Side-chain preferences of an antibody Fv against a UbiC transcription regulator-associated domain protein

An arginine projecting from a β-strand stood out in this site on the UbiC transcription regulator-associated domain protein, a positive charge on a surface rich in aromatic and aliphatic side chains.

The target sequence was MISFDKINPTSEIQSALNLSTSDSVFKLVRLRYVDTAPIVEVTTYIPTKLVPDLNKIDFSQASLYDELRKRNLPVTHVTRKLEVKKASSTISKTLKIKENDPVFYFHSYGDTKKDQKIEYSIATYRGDLNSFIIDLNIN

The starting Fv was VH: QVQLVQSGAEVKKPGASVKVSCKASGYTFIINLAHWVRQAPGQGLEWMGYILMNNGDTKYNEKFKGKATMTSDTSASTAYMELSSLRSDDTAVYYCARDLLFFPFGFAYWGQGTTVTVSS VL: DIVMTQSPSTLSASVGDRVTITCKASQSIGDELAWYQQKPGKAPKLLISDVGLLASGVPSRFSGSGSGTEFTLTISSLQPDDFATYFCQQLKKSPSTFGQGTKLEIK

Computed backbone of the complex, before any changes:
């Protein structure tokens, strides 16, 4: 299920997208499933000033990344930060887990051109369905 | 960089069974879900199903129910697929694949494939 | 099951050509479509996820477009390394299904 809104950016969003309090962002919320189980909720923030016509797009059918590419704003570089957090009451309902269950919480900072910020995303994954593999040679 | 390493090629007679393994190693963050994909000679790709590695839950493509049995060994990061009652039309390359964790989804990691040949 | 139909089945083109491969779904799949490249004797390689997002290390001459039921893969300037078979995949509904493949031959 998808929601799409226009909001004023929080200080976190402002910092992630190099925006001011006078700017606004589109907020796109997407939920992905494996079979019938929700596995990840992704909230994506896009500066409205860069793509003012994005609110005309039906994201239940359209690809965000295709729409950005069509506007000559493809995401070409992504930095990701991983945190482990406790599920909030809202996330626990969305992902069908218990409040305070562990989640993987990814921040993604997407650039289109040289240092131009276009996308800030938060992806919240169920901790019980995902793992991190580290396989090292120790000599 | 993650690698999926599969067990080697197998030649079997009709009626036998075969068990293919797929071990994940290296450095990455992956969805703990392993897919199996079949490719018959000169044919396209067919999704066979998945297994959730940590609890053993499975979903099978209806076409392969009763033919394929998927299991896992989470401590070894290894998924298995057993094919039973082999027939000549089970001759194919069998791939394991894992999703790209970072949204959006797609099978970003593939094993090298295991060729299973069933000679009549 | 959702049927994915690719066209053409075989495509011959010269280095430098712009080529387009089409994938049609038998029902709406939204944006849950991926593209793969497969060379003989090798596993498939993910090119594009979510219709239009290039996978890491994929050259920018590859692009994807479409929505709903109709999708395209475009190579803007064909290179010798692009000789391969290309598959689309829908990830919307179980069972996940692939197109039958498009073999790209370079003249």
């Amino acid at each position: 299920m998808i929601s799409f809104d226009k909001i004023n950016p929080t200080s976190e969003i402002q910092s992630a997208l190099n925006l001011s309090t006078s700017d606004s962002v589109f907020k796109l919320v997407r939920l992905r499933y494996v079979d019938t189980a929700p596995i990840v909720e992704v909230t994506t923030y896009i500066p409205t000033k860069l793509v003012p016509d994005l609110n005309k797009i039906d994201f239940s059918q359209a690809s965000l990344y295709d729409e950005l590419r069509k506007r000559n704003l493809p995401v070409t570089h992504v930095t990701r930060k991983l945190e482990v957090k406790k599920a909030s009451s809202t996330i626990s309902k969305t992902l069908k887990i218990k409040e305070n269950d562990p989640v993987f919480y990814f921040h993604s900072y997407g650039d289109t051109k040289k240092d131009q910020k276009i996308e800030y995303s938060i992806a919240t994954y169920r901790g019980d369905l995902n793992s991190f593999i580290i396989d090292l040679n120790i000599n | 960089q993650v690698q999926l390493v599969q067990s080697g090629a197998e030649v079997k007679k009709p009626g036998a069974s075969v068990k293919v393994s797929c071990k994940a190693s290296g450095y990455t963050f992956i969805i703990n879900l392993a897919h199996w994909v079949r490719q018959a000679p000169g044919q396209g790709l067919e999704w066979m199903g998945y297994i959730l590695m940590n609890n053993g839950d499975t979903k099978y493509n209806e076409k392969f129910k009763g033919k394929a049995t998927m299991t896992s060994d989470t401590s070894a990061s290894t998924a298995y697929m057993e094919l039973s009652s082999l027939r000549s039309d089970d001759t194919a390359v069998y791939y394991c694949a894992r999703d790209l964790l970072f949204f959006p989804f797609g099978f970003a990691y593939w094993g090298q494939g295991t060729t299973v040949t069933v000679s009549s | 099951d959702i049927v994915m139909t690719q066209s053409p089945s075989t495509l011959s083109a010269s280095v430098g050509d712009r080529v387009t491969i089409t994938c049609k779904a038998s029902q709406s799949i939204g944006d849950e479509l991926a593209w793969y490249q497969q060379k003989p004797g090798k596993a498939p390689k993910l090119l594009i996820s979510d219709v239009g997002l290039l996978a890491s290390g994929v050259p920018s001459r590859f692009s994807g477009s479409g929505s709903g039921t109709e999708f395209t893969l475009t190579i803007s300037s064909l290179q010798p390394d692009d000789f391969a078979t290309y598959f689309c995949q829908q990830l919307k509904k179980s069972p996940s299904t692939f197109g039958q493949g498009t073999k790209l031959e370079i003249k």

All structures and changes in binding described here were predicted by computation, and none was measured. Each mutant was made from the best design so far, the incumbent, and compared with it. Antibody residues are marked VH or VL, and numbering runs sequentially along each chain.

The predicted affinity of the VH p.Leu33Val mutant stayed about level with that of the starting design. In the first heavy-chain loop, CDR-H1, leucine had rested against target Val34, which the shorter valine only grazed. The fuller contact apparently contributed little, and the incumbent was retained.

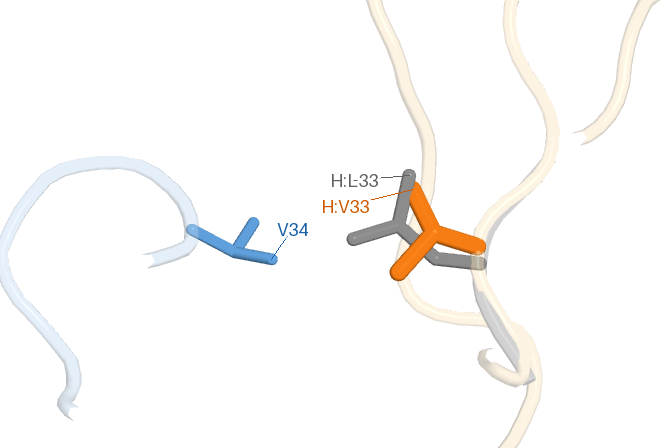
VH p.Leu33Val is shown beside target Val34, with the old side chain gray, the new one orange and the target blue. Dashes in these pictures mark polar contacts in a single prediction; the text goes by what most predictions agree on, which may be fewer bonds.

The binder bearing VH p.Leu52Trp was predicted to engage the target more tightly than the incumbent, and replaced it. Leucine at this CDR-H2 position had touched only target Leu129, whereas tryptophan also reached target Val34 and Ile39. The broad indole probably covered these aliphatic side chains as one patch, outweighing losses such as the contact of VH Ile31 with target Ile39.

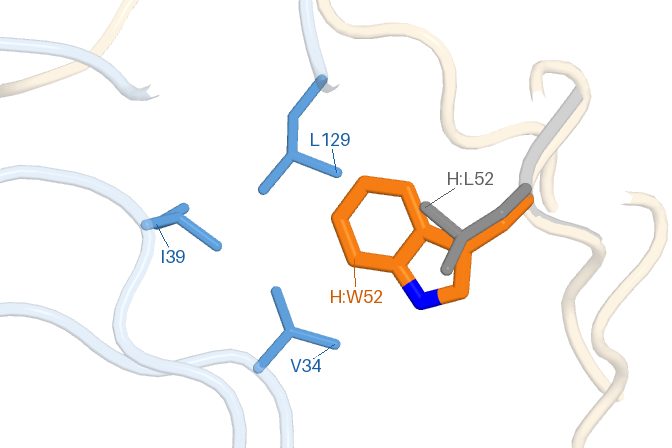
VH p.Leu52Trp is shown with target Val34, Ile39 and Leu129.

Versus the incumbent, VH p.Asn32Gly was computed to bind about equally well, and was not adopted. The CDR-H1 asparagine had paired its backbone with target Leu129, lain against that residue and Asn130, and hydrogen-bonded to target Ser131. Glycine offered only a backbone hydrogen bond to target Asn130. New contacts elsewhere, including VH Phe102 with target Ala123, may have compensated.

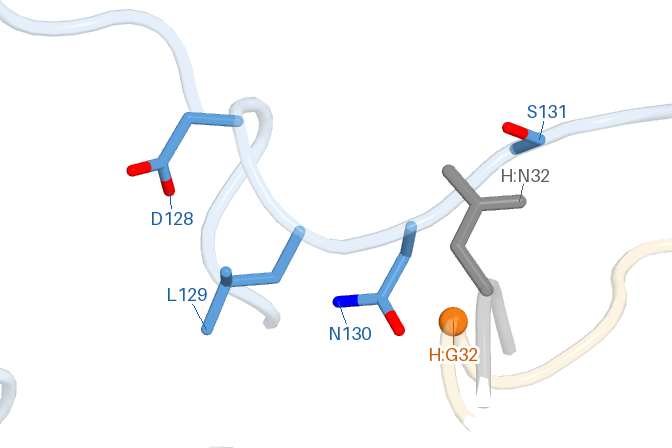
VH p.Asn32Gly is shown with target Asp128, Leu129, Asn130 and Ser131.

With VH p.Lys59Asn, VL p.Asp50Lys and VL p.Leu53Trp combined, predicted affinity sank far below that of the incumbent, which stayed. Beforehand, VH Lys59 had brushed target Asp35, while in CDR-L2, VL Asp50 had made a backbone hydrogen bond to target Ser63 and VL Leu53 had leaned on target Tyr65. The mutant could not be placed reliably on the target. Repulsion between the new lysine and target Arg30 and Arg32 was plausible, as was crowding by tryptophan, but no single mutation could be blamed.

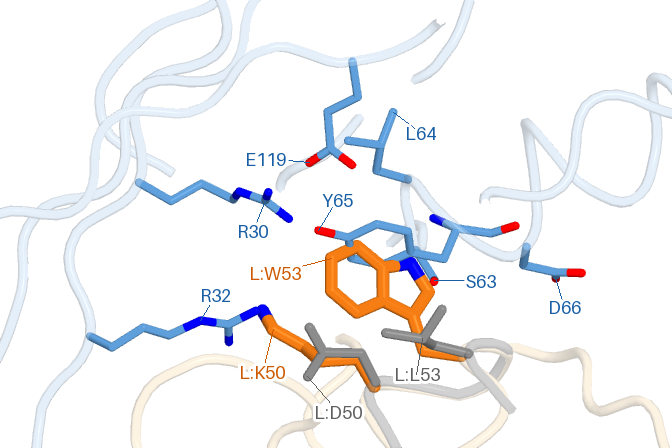
VL p.Asp50Lys and p.Leu53Trp are laid onto the earlier pose, with target Arg30, Arg32, Ser63 and Tyr65.

The binder bearing VL p.Leu53Ile was modelled as holding the target less tightly than the incumbent, and was set aside. Both isomers contacted target Tyr65, but in the framework VL Ser63 lost touch with target Arg69 and VL Ser65 lost its hydrogen bond to target Asp66. Branching nearer the backbone may have disturbed how VL sat against this helix.

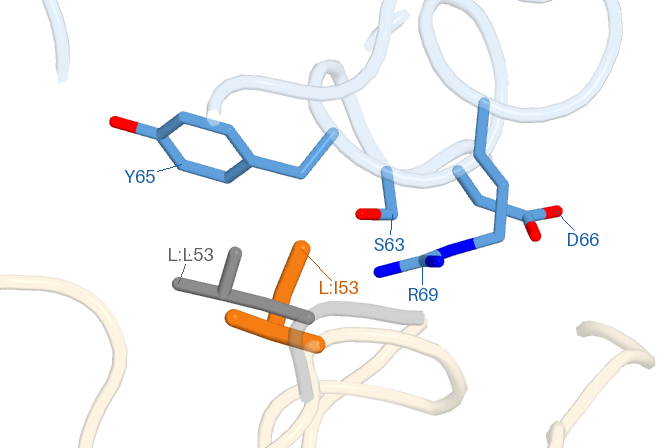
VL p.Leu53Ile is shown with target Ser63, Tyr65, Asp66 and Arg69.

Compared with the incumbent, VL p.Glu32Gln was expected to bind about as well, and was not kept. This CDR-L1 glutamate had formed a salt bridge with target Arg32 in the starting model but had no steady partner in the incumbent. Glutamine found none either, which probably explained why the charge was dispensable.

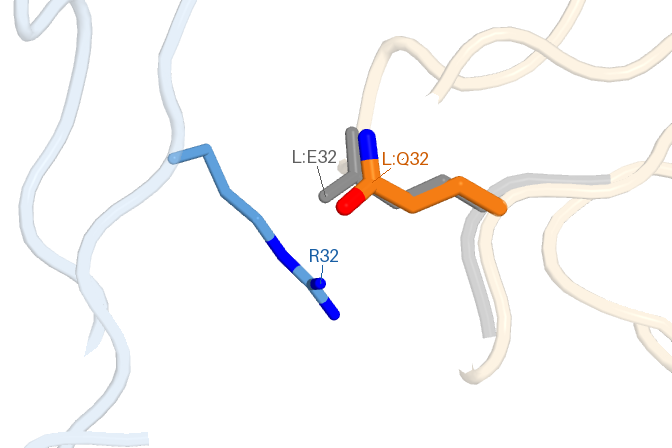
VL p.Glu32Gln is shown with target Arg32.

The computed affinity of the VH p.Leu101Tyr mutant remained near that of the incumbent, which stood. In CDR-H3, leucine had nestled against target Phe106 and Tyr125, while tyrosine merely skimmed the latter. VH Phe29 gained contact with target Tyr125, perhaps making up the difference.

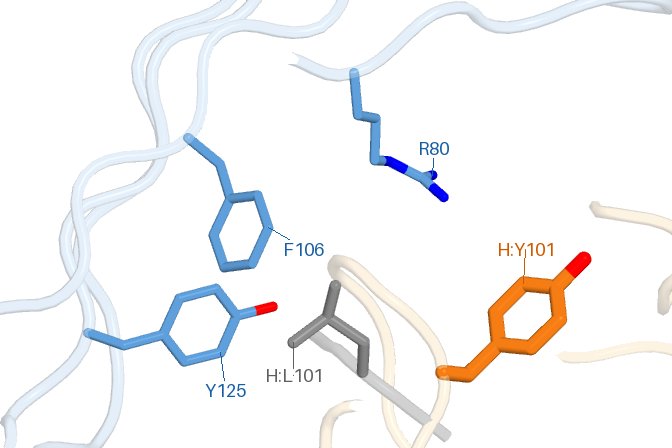
VH p.Leu101Tyr is shown with target Arg80, Phe106 and Tyr125.

The Fv carrying VL p.Gly52Asp was predicted to engage less tightly than the incumbent, and was dropped. The CDR-L2 glycine had lightly touched target Ser63, Tyr65 and Asp66. With aspartate the pose shifted, leaving the new carboxylate near the like charge of target Asp58. VL Asp50 gained a salt bridge to target Arg30, but VH Gly26 and Tyr27 lost contacts along the target's C-terminal strand. An acid seemed ill suited to surroundings that were already acidic.

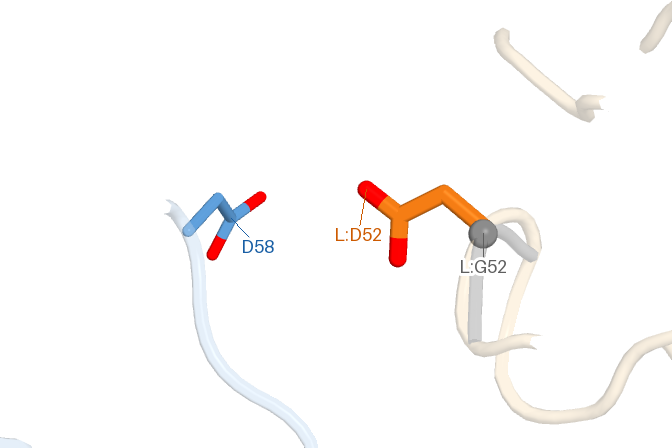
VL p.Gly52Asp is shown with target Asp58, the old binder laid onto the new pose.

Versus the incumbent, the mutant combining VH p.Ile30Phe, VL p.Gly52Ala and VL p.Ser96Tyr was predicted to bind better, and all three mutations were carried forward. VH Ile30 had lain along target Ser131 and Ile133, whereas phenylalanine in this model met target Phe104, Phe106, Asn130 and Phe132. VL Ala52 settled against target Tyr65 and Asp66, and VL Tyr96 in CDR-L3 grazed target Val34 and Asp35, where serine had made no steady contact. Aromatic packing and a small, uncharged methyl group could each have helped, but their contributions were not separated.

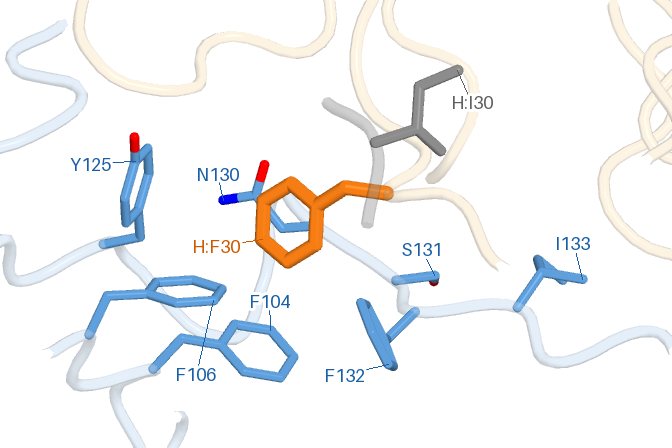
VH p.Ile30Phe is shown with target Phe104, Phe106, Asn130, Ser131, Phe132 and Ile133.

The modelled affinity of the VL p.Asp50Glu mutant rose above that of the incumbent, and it took over. Aspartate had formed a salt bridge with target Arg32. Glutamate bridged to both target Arg30 and Arg32, kept the backbone hydrogen bond to target Ser63 and added contact with target Tyr65. Since the charge was unchanged, the gain probably came from the reach of the extra methylene group.

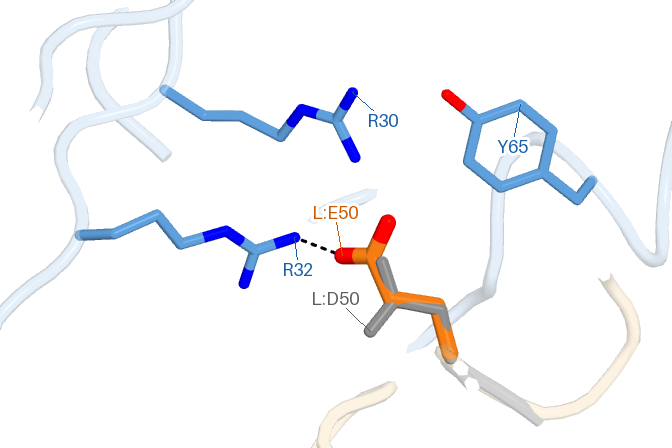
VL p.Asp50Glu is shown with target Arg30, Arg32 and Tyr65.

The binder bearing VH p.Gly26Glu, p.Tyr50Asn and p.Trp52Ala was computed to engage far less tightly than the incumbent, and was discarded. VH Gly26 had paired with the backbone of target Asp135, VH Tyr50 had contacted target Val34 and hydrogen-bonded to target Asp35, and VH Trp52 had covered the aliphatic patch. None of the replacements held a steady contact, and VH Phe30 lost a backbone hydrogen bond with target Ser131. Stripping two rings from CDR-H2 while loosening CDR-H1 probably accounted for the fall, in unknown shares.

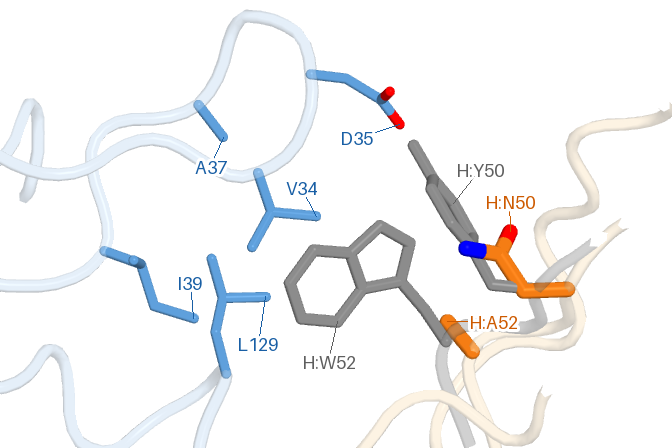
VH p.Trp52Ala and p.Tyr50Asn are shown with target Val34, Asp35, Ile39 and Leu129.

Against the incumbent, VH p.Trp52Ile was predicted to bind worse, so tryptophan stayed. Isoleucine preserved the contact with target Leu129 but reached neither target Val34 nor Ile39. Hydrophobic character without breadth seemed insufficient here.

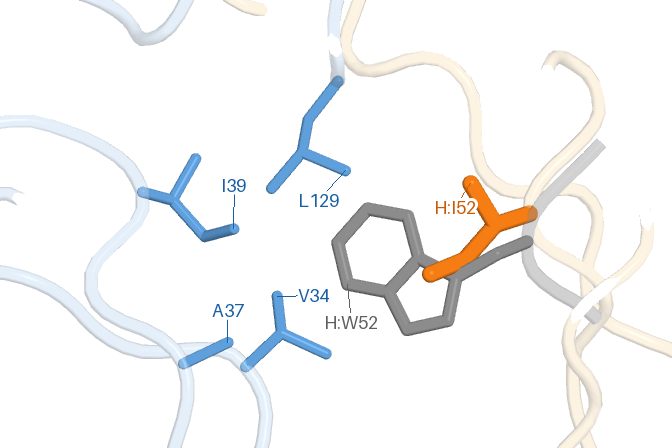
VH p.Trp52Ile is shown with target Val34, Ala37, Ile39 and Leu129.

The expected affinity of the VH p.Phe102Ile mutant was roughly level with that of the incumbent, which was kept. The CDR-H3 phenylalanine had faced target Tyr33, Val34 and Ile39. Isoleucine instead met target Arg80 and Phe106 and made a backbone hydrogen bond to target Tyr125, while VH Leu101 gave up its packing against the latter two. The loop appeared able to trade one arrangement for another of similar worth.

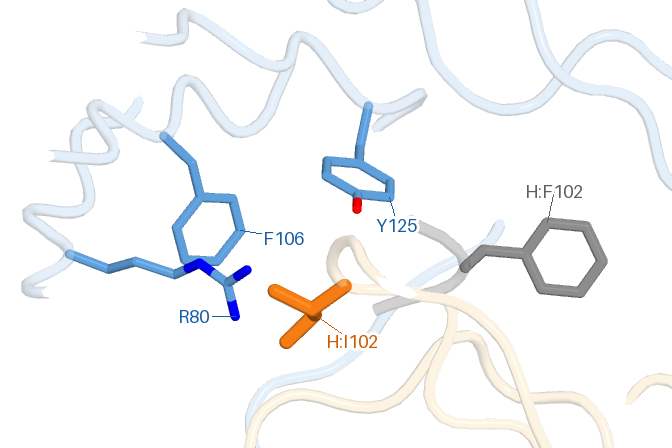
VH p.Phe102Ile is shown with target Arg80, Phe106 and Tyr125, the old binder laid onto the new pose.

The Fv carrying VL p.Tyr96Arg was modelled as engaging about as tightly as the incumbent, and did not displace it. Arginine exchanged the tyrosine's glancing contacts for a salt bridge with target Asp35, while VH Phe103 parted from target Val42. That loss, or the cost of removing water from the charges, may have cancelled any benefit.

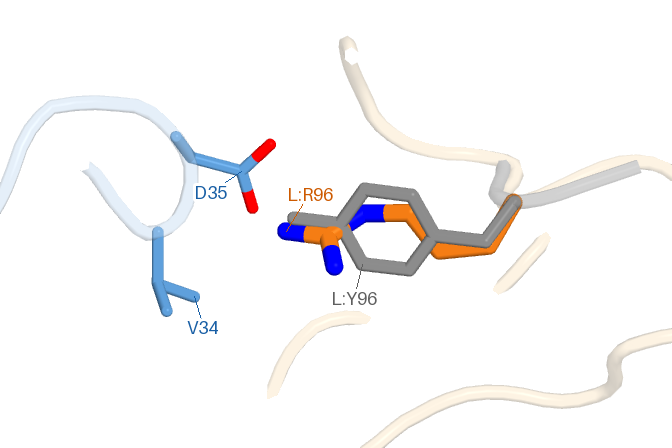
VL p.Tyr96Arg is shown with target Val34 and Asp35.

Versus the incumbent, the reversion VH p.Trp52Leu was computed to bind worse, and was rejected. Leucine again touched only target Leu129, giving up target Val34 and Ile39. This agreed with the isoleucine result and suggested that the indole's span still mattered after the other changes.

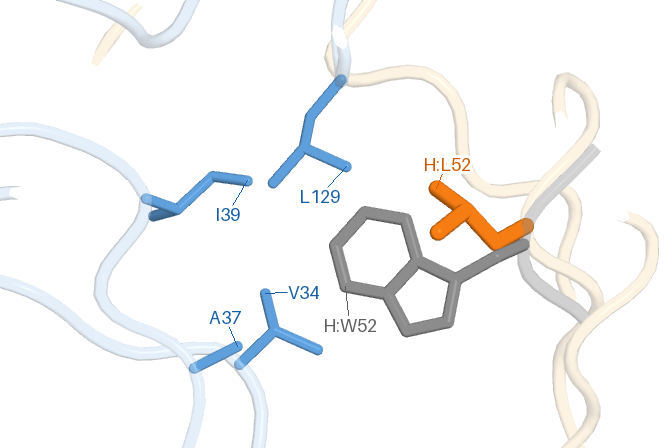
VH p.Trp52Leu is shown with target Val34, Ala37, Ile39 and Leu129.

The best design overall carried VH p.Ile30Phe and p.Leu52Trp with VL p.Asp50Glu, p.Gly52Ala and p.Ser96Tyr. It was predicted to bind far better than the starting Fv, and its interface was modelled with confidence.

Its sequence was VH: QVQLVQSGAEVKKPGASVKVSCKASGYTFFINLAHWVRQAPGQGLEWMGYIWMNNGDTKYNEKFKGKATMTSDTSASTAYMELSSLRSDDTAVYYCARDLLFFPFGFAYWGQGTTVTVSS VL: DIVMTQSPSTLSASVGDRVTITCKASQSIGDELAWYQQKPGKAPKLLISEVALLASGVPSRFSGSGSGTEFTLTISSLQPDDFATYFCQQLKKSPYTFGQGTKLEIK

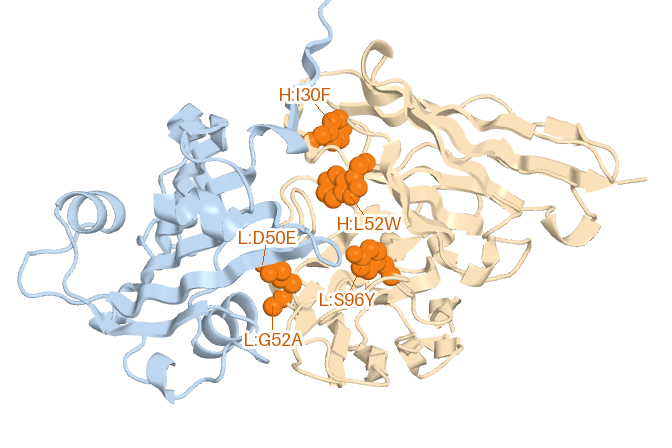
The final complex is shown with the target pale blue, the binder pale orange and the side chains that differ from the start as orange spheres.

The predictions most clearly favored a broad aromatic side chain at VH 52, spanning target Val34, Ile39 and Leu129, and a long acidic one at VL 50, reaching target Arg30 and Arg32. Beside target Tyr65 and Asp66, they preferred leucine to isoleucine at VL 53 and a small neutral residue to aspartate at VL 52.

The favored model also paired the CDR-H1 backbone with the target's C-terminal strand. There VH Phe29 occupied the cluster of target Phe104, Phe106 and Phe132, and VH Phe30 lay on target Ile133, so the placement of that second ring varied between models. The substitutions tried at VH 32, 33, 101 and 102 and at VL 32 and 96 made little predicted difference on their own. The changes to avoid, on these predictions, were a smaller side chain at VH 52, an acid at VL 52, β-branching at VL 53 and, less certainly, a positive charge facing the target's arginine pair.